# Antibody Fv mutations against a DUF503 protein

Target, a Fusobacteriaceae DUF503 domain-containing protein (possibly one domain of it): MYVAAVKIKIRFVISFSLKDKRMRLRSIKDKFTSKFKTQLTEVELQDNKNFTVLGFSFVTGSYSLAQSIEGKMVAYIEDNCEDEIVDIDSYIEKF

Starting Fv: VH: EVQLVESGGGLVQPGGSLRLSCAASGFTISKSAMHWVRQAPGKGLEWVASIILKKGRIYYADSVKGRFTISADTSKNTAYLQMNSLRAEDTAVYYCARTPYASPGYHIDYWGQGTLVTVSS VL: DIQMTQSPSSLSASVGDRVTITCRASQSIWDVLAWYQQKPGKAPKLLIYSARRLQSGVPSRFSGSRSGTDFTLTISSLQPEDFATYYCQQRLFLPETFGQGTKVEIK

Backbone model:
């Protein structure tokens, strides 16, 4: 079994308040969960109005399938997030 | 095979203008962020401008804001840097670079060969 | 602006040596850091992204690490083709900034 864990770091283009940040994040979180049935969670920088780190994880039976699924999930976030992705850090481990 | 080929560099007087081109092949620039990074002779690397084609966003270094304009023509698979009001300190090799869509790390993975811009009286 | 301070500015080493180059950010940039190699007259080449991840096609003798705002590029056994200038880059904050470079020369 393979476990994939992915962190996506985002810089907000314009951020007026933490309320504004949270409103912008709710849309992508809801879309992602609806599409993949997997939670997209703010895992770091919750109190920073200019940045966030979003995280997700999943399990699968092969390394190549994990890479394919991760690629689709990351592409979906990029397609549906208006703010800037500045880093993607992930790893896939055999469990 | 990914390639980025810069052109349009040359000698220009202070206050003059140049337009740099970055012709891309082996990938579609609409699926990437495109960057210009310069290197003055014997010096380090300095970020100049970026265009995020998918998001329609453009960023400039403070040293070039109001003088330089980054753009792209997706039908020609080419990025551009319009440089106006050139100064001696703009003398550098100008590199075109890309960050591909959804790439690991979201960093520059390919650079062109560079084109030399010399601003001198 | 985020200053990226590299050390040393230059070094001399022999083939087979372990080489360590450091880069310090003036404030936290998380792991949003890349390392590039540049040979004379050539464009930079990506070695390491996300502070520790090896770019495809880069030899395993290259590695990266992070301790807070200190980042390290290590070449475990220097090869003749590794004589170059190395740059770090942060991309978390605008303007995106590079370190001043570290030149690695043959002893």
């Amino acid at each position: 079994m393979y476990v994939a864990a992915v962190k996506i770091k985002i810089r907000f283009v314009i951020s007026f308040s933490l309320k504004d940040k949270r409103m912008r994040l709710r849309s992508i979180k809801d879309k992602f969960t609806s599409k993949f049935k997997t939670q997209l969670t703010e895992v770091e920088l919750q109190d920073n109005k200019n940045f966030t780190v979003l995280g997700f994880s999943f399990v699968t039976g092969s390394y190549s399938l994990a890479q394919s699924i991760e690629g689709k999930m990351v592409a979906y976030i990029e397609d549906n997030c208006e703010d800037e992705i500045v880093d993607i850090d992930s790893y896939i481990e055999k469990f | 095979e990914v390639q980025l080929v810069e052109s349009g560099g040359g000698l220009v007087q202070p206050g003059g203008s140049l337009r740099l081109s970055c012709a891309a092949s082996g990938f579609t620039i609409s699926k990437s962020a495109m960057h210009w990074v310069r290197q003055a002779p014997g010096k380090g690397l300095e970020w100049v401008a970026s265009i995020i084609l998918k998001k329609g966003r453009i960023y400039y270094a403070d040293s070039v804001k109001g003088r330089f304009t980054i753009s792209a023509d997706t039908s020609k698979n080419t990025a551009y840097l319009q440089m106006n009001s050139l100064r001696a300190e703009d003398t550098a090799v100008y590199y075109c670079a890309r960050t591909p869509y959804a790439s690991p790390g979201y960093h520059i993975d390919y650079w062109g060969q560079g084109t030399l811009v010399t601003v001198s009286s | 602006d985020i200053q990226m301070t590299q050390s040393p500015s230059s070094l001399s080493a022999s083939v087979g040596d372990r080489v360590t180059i450091t880069c310090r950010a003036s404030q936290s940039i998380w792991d949003v850091l890349a390392w590039y190699q540049q040979k004379p007259g050539k464009a930079p080449k990506l070695l390491i992204y996300s502070a520790r991840r090896l770019q495809s096609g880069v030899p395993s003798r290259f590695s990266g690490s992070r301790s807070g705002t200190d980042f390290t590029l290590t070449i475990s056994s220097l090869q003749p083709e590794d004589f170059a200038t190395y740059y770090c880059q942060q991309r978390l904050f605008l303007p995106e900034t590079f370190g001043q470079g570290t030149k690695v020369e043959i002893k």

The site spanned an acidic helix face (E70 to D79), the loop and strand that follow (C81 to Y91), and neighboring strands bearing K7, K9, R11 and F51. H: and L: mark the Fv's heavy and light chains, each numbered sequentially, and unprefixed residues are the target's. All structures and binding effects here are model predictions, which experiments might not bear out.

## H:R57->Y

H:R57->Y made predicted binding much weaker. The CDR-H2 arginine had rested against V13 and hydrogen-bonded to the E82 backbone. The mutant could not be placed reliably, leaving the cause unclear.

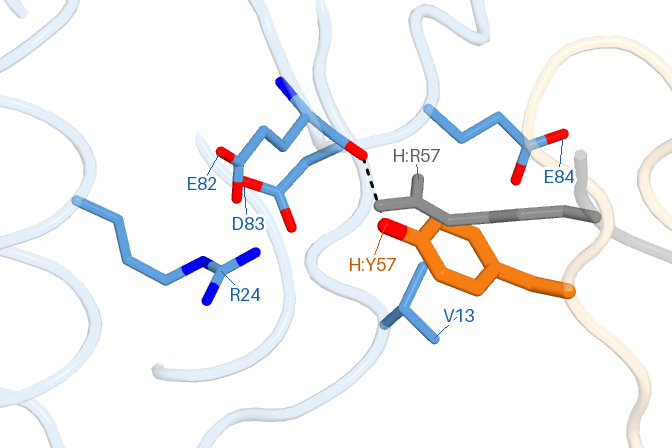
H:R57->Y near V13, E82 and E84, with the old side chain gray, the new one orange and target residues blue. Throughout, dashed lines are the polar contacts of just the one model drawn; some don't hold up in repeat predictions, and the text doesn't count them.

## H:K54->N/L:W30->H

The predicted effect of H:K54->N/L:W30->H was strongly negative. H:K54 had formed a salt bridge with D79, and L:W30 had lain against L45. No dependable pose emerged, and either the lost charge or the smaller ring could have been responsible.

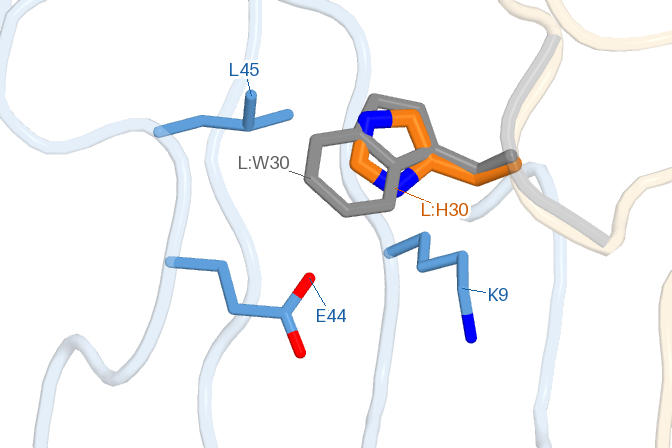
L:W30->H near K9, E44 and L45, overlaid on the earlier pose.

## H:R57->F

H:R57->F was far inferior by the score. Phenylalanine has no side-chain donor to replace arginine's hydrogen bond to E82, which may have mattered, though the binding mode was unresolved.

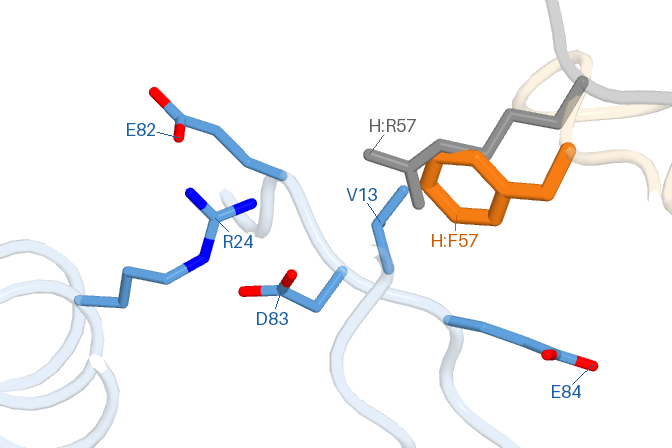
H:R57->F near V13, E82 and E84.

## H:Y101->I

With H:Y101->I, predicted binding was weaker. This CDR-H3 tyrosine had leaned on E78 in the helix. A shorter, branched side chain may cover that surface less well, but the mutant's placement was uncertain.

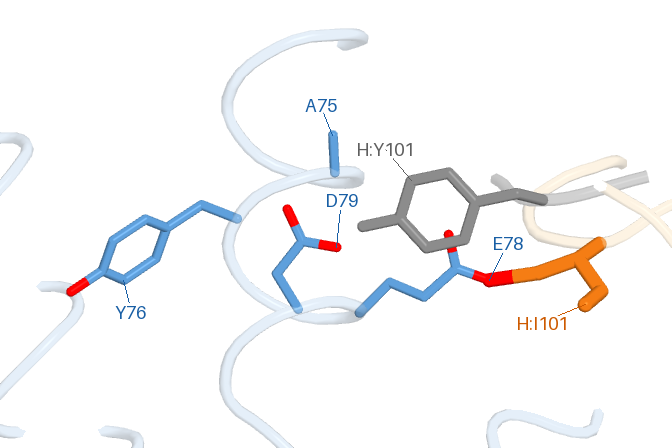
H:Y101->I near A75, E78 and D79.

## H:Y101->W/L:V32->F

H:Y101->W/L:V32->F had a large negative predicted effect. Both mutations added bulk, one beside E78 and the other where L:V32 had fitted against K9 and D87. Crowding is plausible, but no trustworthy complex was available to show it.

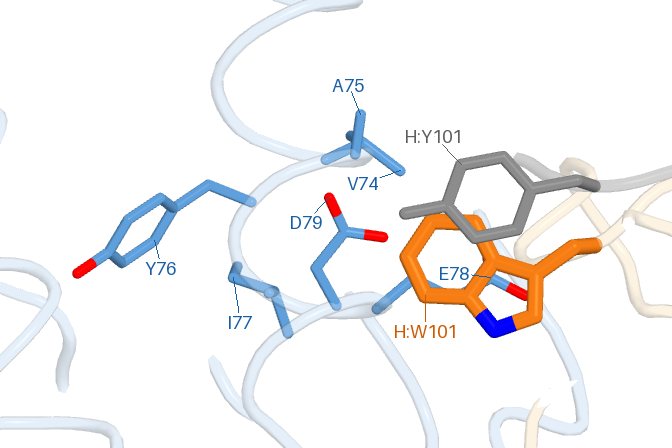
H:Y101->W near A75, E78 and D79, overlaid on the earlier pose.

## H:S103->G/H:G105->K

H:S103->G/H:G105->K left predicted binding about the same and was not kept. H:103 only grazed I88 before and after, while H:K105 lost the glycine's backbone-to-backbone hydrogen bond with I88. Elsewhere, H:K55 gained a salt bridge to E78, perhaps offsetting this and other losses, including the H:A102 backbone bond to E78.

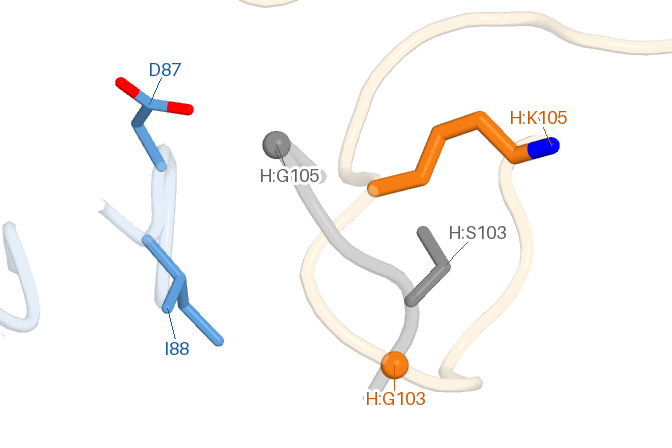
H:S103->G/H:G105->K beside D87 and I88.

## H:R57->F/L:D31->N

H:R57->F/L:D31->N was inferior by the score. L:D31 had paired with K9 while sitting near the like charges of D87 and D89, so asparagine would remove both attraction and repulsion. The drop was smaller than with H:R57->F alone, but without a credible pose the reason stayed open.

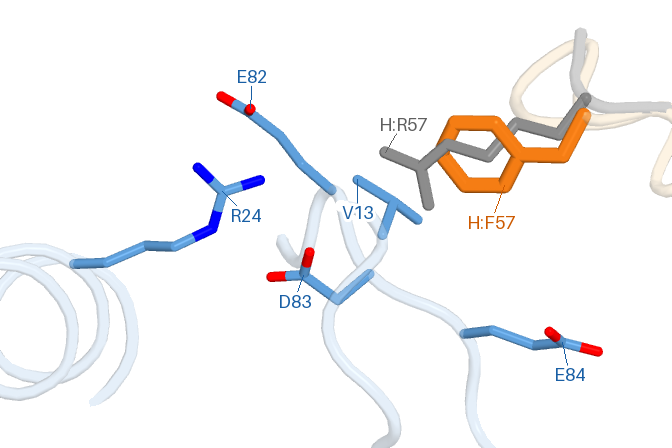
H:R57->F near V13, R24, E82 and E84.

## H:Y59->M/L:F93->L

Predicted binding was much weaker for H:Y59->M/L:F93->L. H:Y59 had both touched and hydrogen-bonded to E84, and L:F93 had met F51. Methionine lacks the hydroxyl for that bond, a possible cause, though the pair was not separated and gave no firm pose.

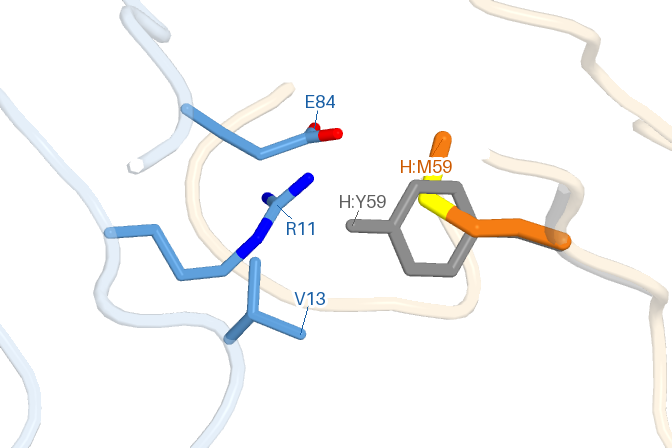
H:Y59->M near R11, V13 and E84, overlaid on the earlier pose.

## H:Y101->K/L:L94->I

The predicted effect of H:Y101->K/L:L94->I was negative. Lysine offered a positive charge near E78, while isoleucine reshaped the CDR-L3 residue lying along R11. The complex was poorly defined, with no evidence that the added charge found a partner.

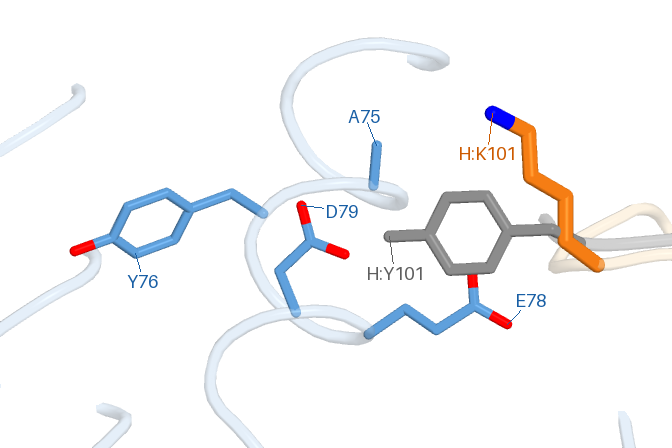
H:Y101->K near E78 and D79.

## L:L92->M

L:L92->M alone made predicted binding far weaker. The leucine had nestled against F51 while its backbone hydrogen-bonded to R11. A more flexible methionine might support that arrangement less well, although no reliable structure confirmed this.

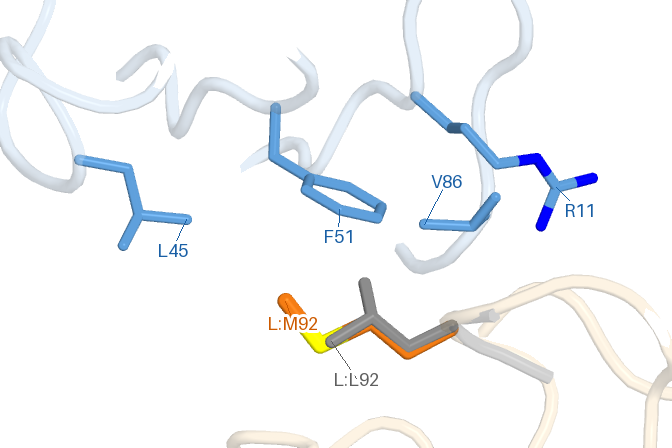
L:L92->M near R11, L45 and F51, overlaid on the earlier pose.

## H:R57->T/L:W30->S

H:R57->T/L:W30->S was far inferior by the score. Small polar residues replaced the large ones that had reached V13, E82 and L45. They may have covered too little surface, but the model settled on no clear pose.

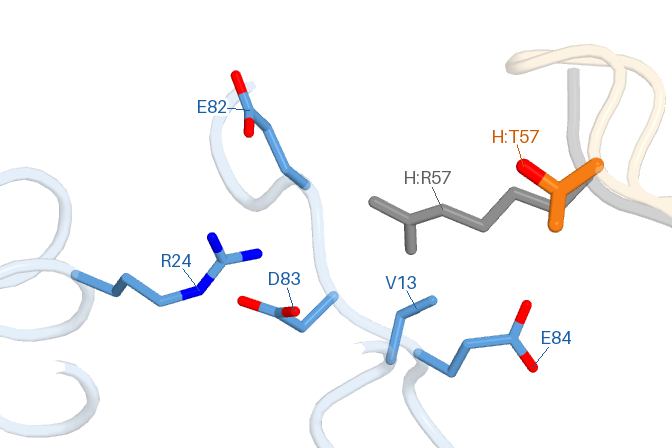
H:R57->T near V13, E82 and E84, overlaid on the earlier pose.

## H:H107->K/L:F93->Y

For H:H107->K/L:F93->Y, predicted binding was weaker. H:H107 had made no lasting target contact, and L:F93->Y added a hydroxyl to the ring beside F51. The mutant's pose was uncertain, and the earlier contacts did not explain the loss.

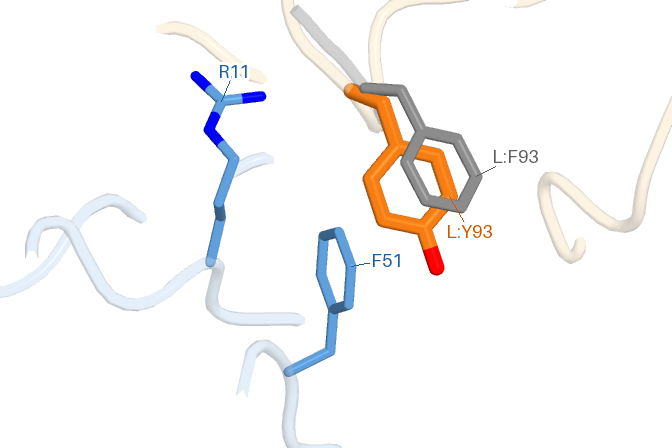
L:F93->Y near R11 and F51.

## H:I52->N

H:I52->N made predicted binding stronger and became the best design so far. Isoleucine had only brushed E84, whereas asparagine hydrogen-bonded to it, an amide probably suiting the carboxylate better than a hydrocarbon did. H:R57 also settled against E84, and H:K54 and H:K55 gained contacts with E78, though L:V32 lost touch with K9.

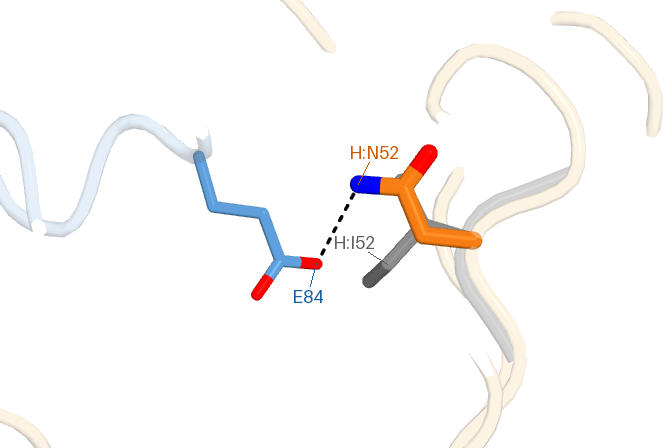
H:I52->N beside E84.

## H:T99->I/L:W30->Y

Added to H:I52->N, H:T99->I/L:W30->Y had a strongly positive predicted effect, and both mutations were carried forward. H:99 had no stable target contact either way. L:Y30 still met L45 but lacked the tryptophan's contact with F51.

Meanwhile, H:Y101 gained hydrogen bonds to D79 and the A75 backbone, and H:K55 lost those to the E78 and C81 backbones. Isoleucine may have repositioned CDR-H3 indirectly, but neither mutation was tested alone.

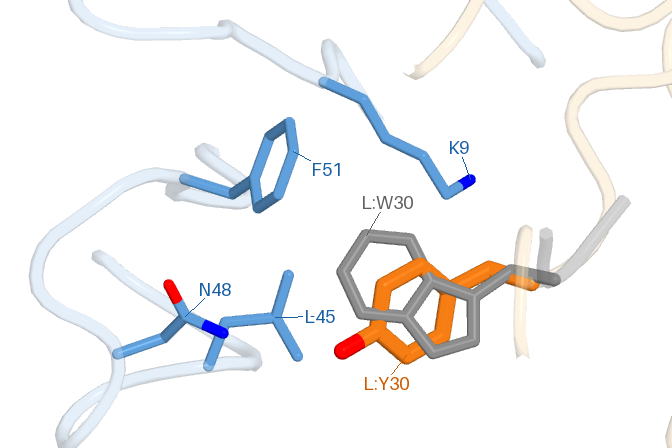
L:W30->Y near K9, L45 and F51.

## H:G105->E

H:G105->E was far inferior by the score to the best design so far. The backbone bond to I88 disappeared, as did the H:Y101 contacts with A75, although H:H107 gained a hydrogen bond to D87. Lysine had also lost the I88 bond, in a mutant with no net change, so repulsion between glutamate and nearby D87 may better explain this drop.

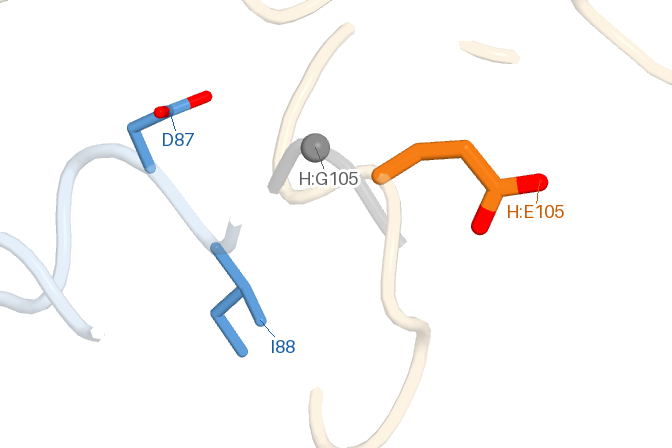
H:G105->E beside D87 and I88.

## H:R57->Y/L:F93->G

With H:R57->Y/L:F93->G, predicted binding was stronger than for the best design so far, and both mutations were kept. H:Y57 preserved arginine's contacts with V13 and E84 and its hydrogen bond to the E82 backbone. L:G93 only skimmed R11 and F51. H:K55 regained its bonds to the E78 and C81 backbones, while H:Y101 let go of A75.

H:R57->Y alone had been strongly negative in the starting Fv, so its predicted effect apparently depended on L:F93->G, the earlier mutations, or both.

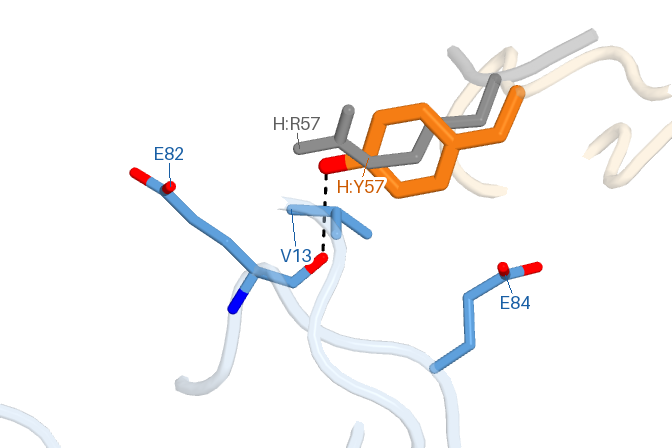
H:R57->Y beside V13, E82 and E84.

## The resulting design

The best design overall carried H:I52->N/H:R57->Y/H:T99->I/L:W30->Y/L:F93->G. Its interface was modelled with confidence, and its predicted binding was much stronger than at the start.

Final Fv: VH: EVQLVESGGGLVQPGGSLRLSCAASGFTISKSAMHWVRQAPGKGLEWVASINLKKGYIYYADSVKGRFTISADTSKNTAYLQMNSLRAEDTAVYYCARIPYASPGYHIDYWGQGTLVTVSS VL: DIQMTQSPSSLSASVGDRVTITCRASQSIYDVLAWYQQKPGKAPKLLIYSARRLQSGVPSRFSGSRSGTDFTLTISSLQPEDFATYYCQQRLGLPETFGQGTKVEIK

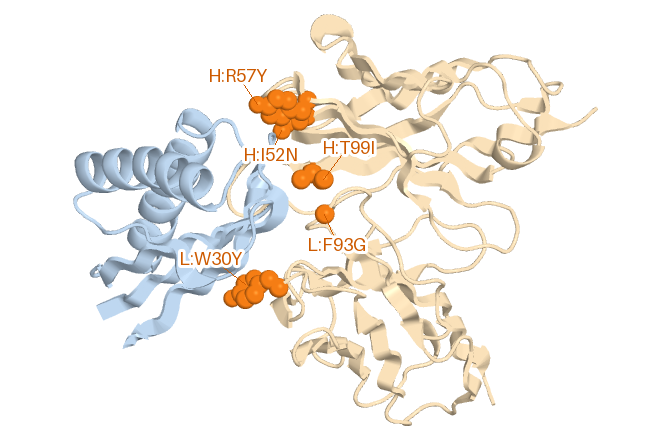
The final complex, with the target pale blue, the Fv pale orange and the mutated side chains as orange spheres.

## What the target wants from a binder

On the acidic side, the predictions favored positive charges and hydrogen-bond donors. H:K54 and H:K55 paired with D79 and E78, while H:N52 and H:Y59 bonded to E84. The amide at H:52 was the only gain traced to a single mutation. H:57 suited a large residue able to cover V13 and donate to the E82 backbone, with tyrosine favored only alongside other changes. H:Y106 bridged helix and strand, bonding to E78 and lying against V74, I85 and I88.

Across the strands, the favored design matched the target's mixed charges. L:R52 and L:R53 paired with D89, L:S50 bonded to D87, and L:D31 paired with K7 and K9. L:Y30 ended up hydrogen-bonded to K7 and resting on K9, E44 and V53. The backbones of L:R91 and L:L92 held R11, with the leucine against F51.

The predictions argued against glutamate at H:105, methionine at L:92 and, in the starting Fv, phenylalanine at H:57 or isoleucine at H:101. Replacements at H:54, H:59, L:32 and L:94 fared poorly only in pairs, so the case against each is less certain.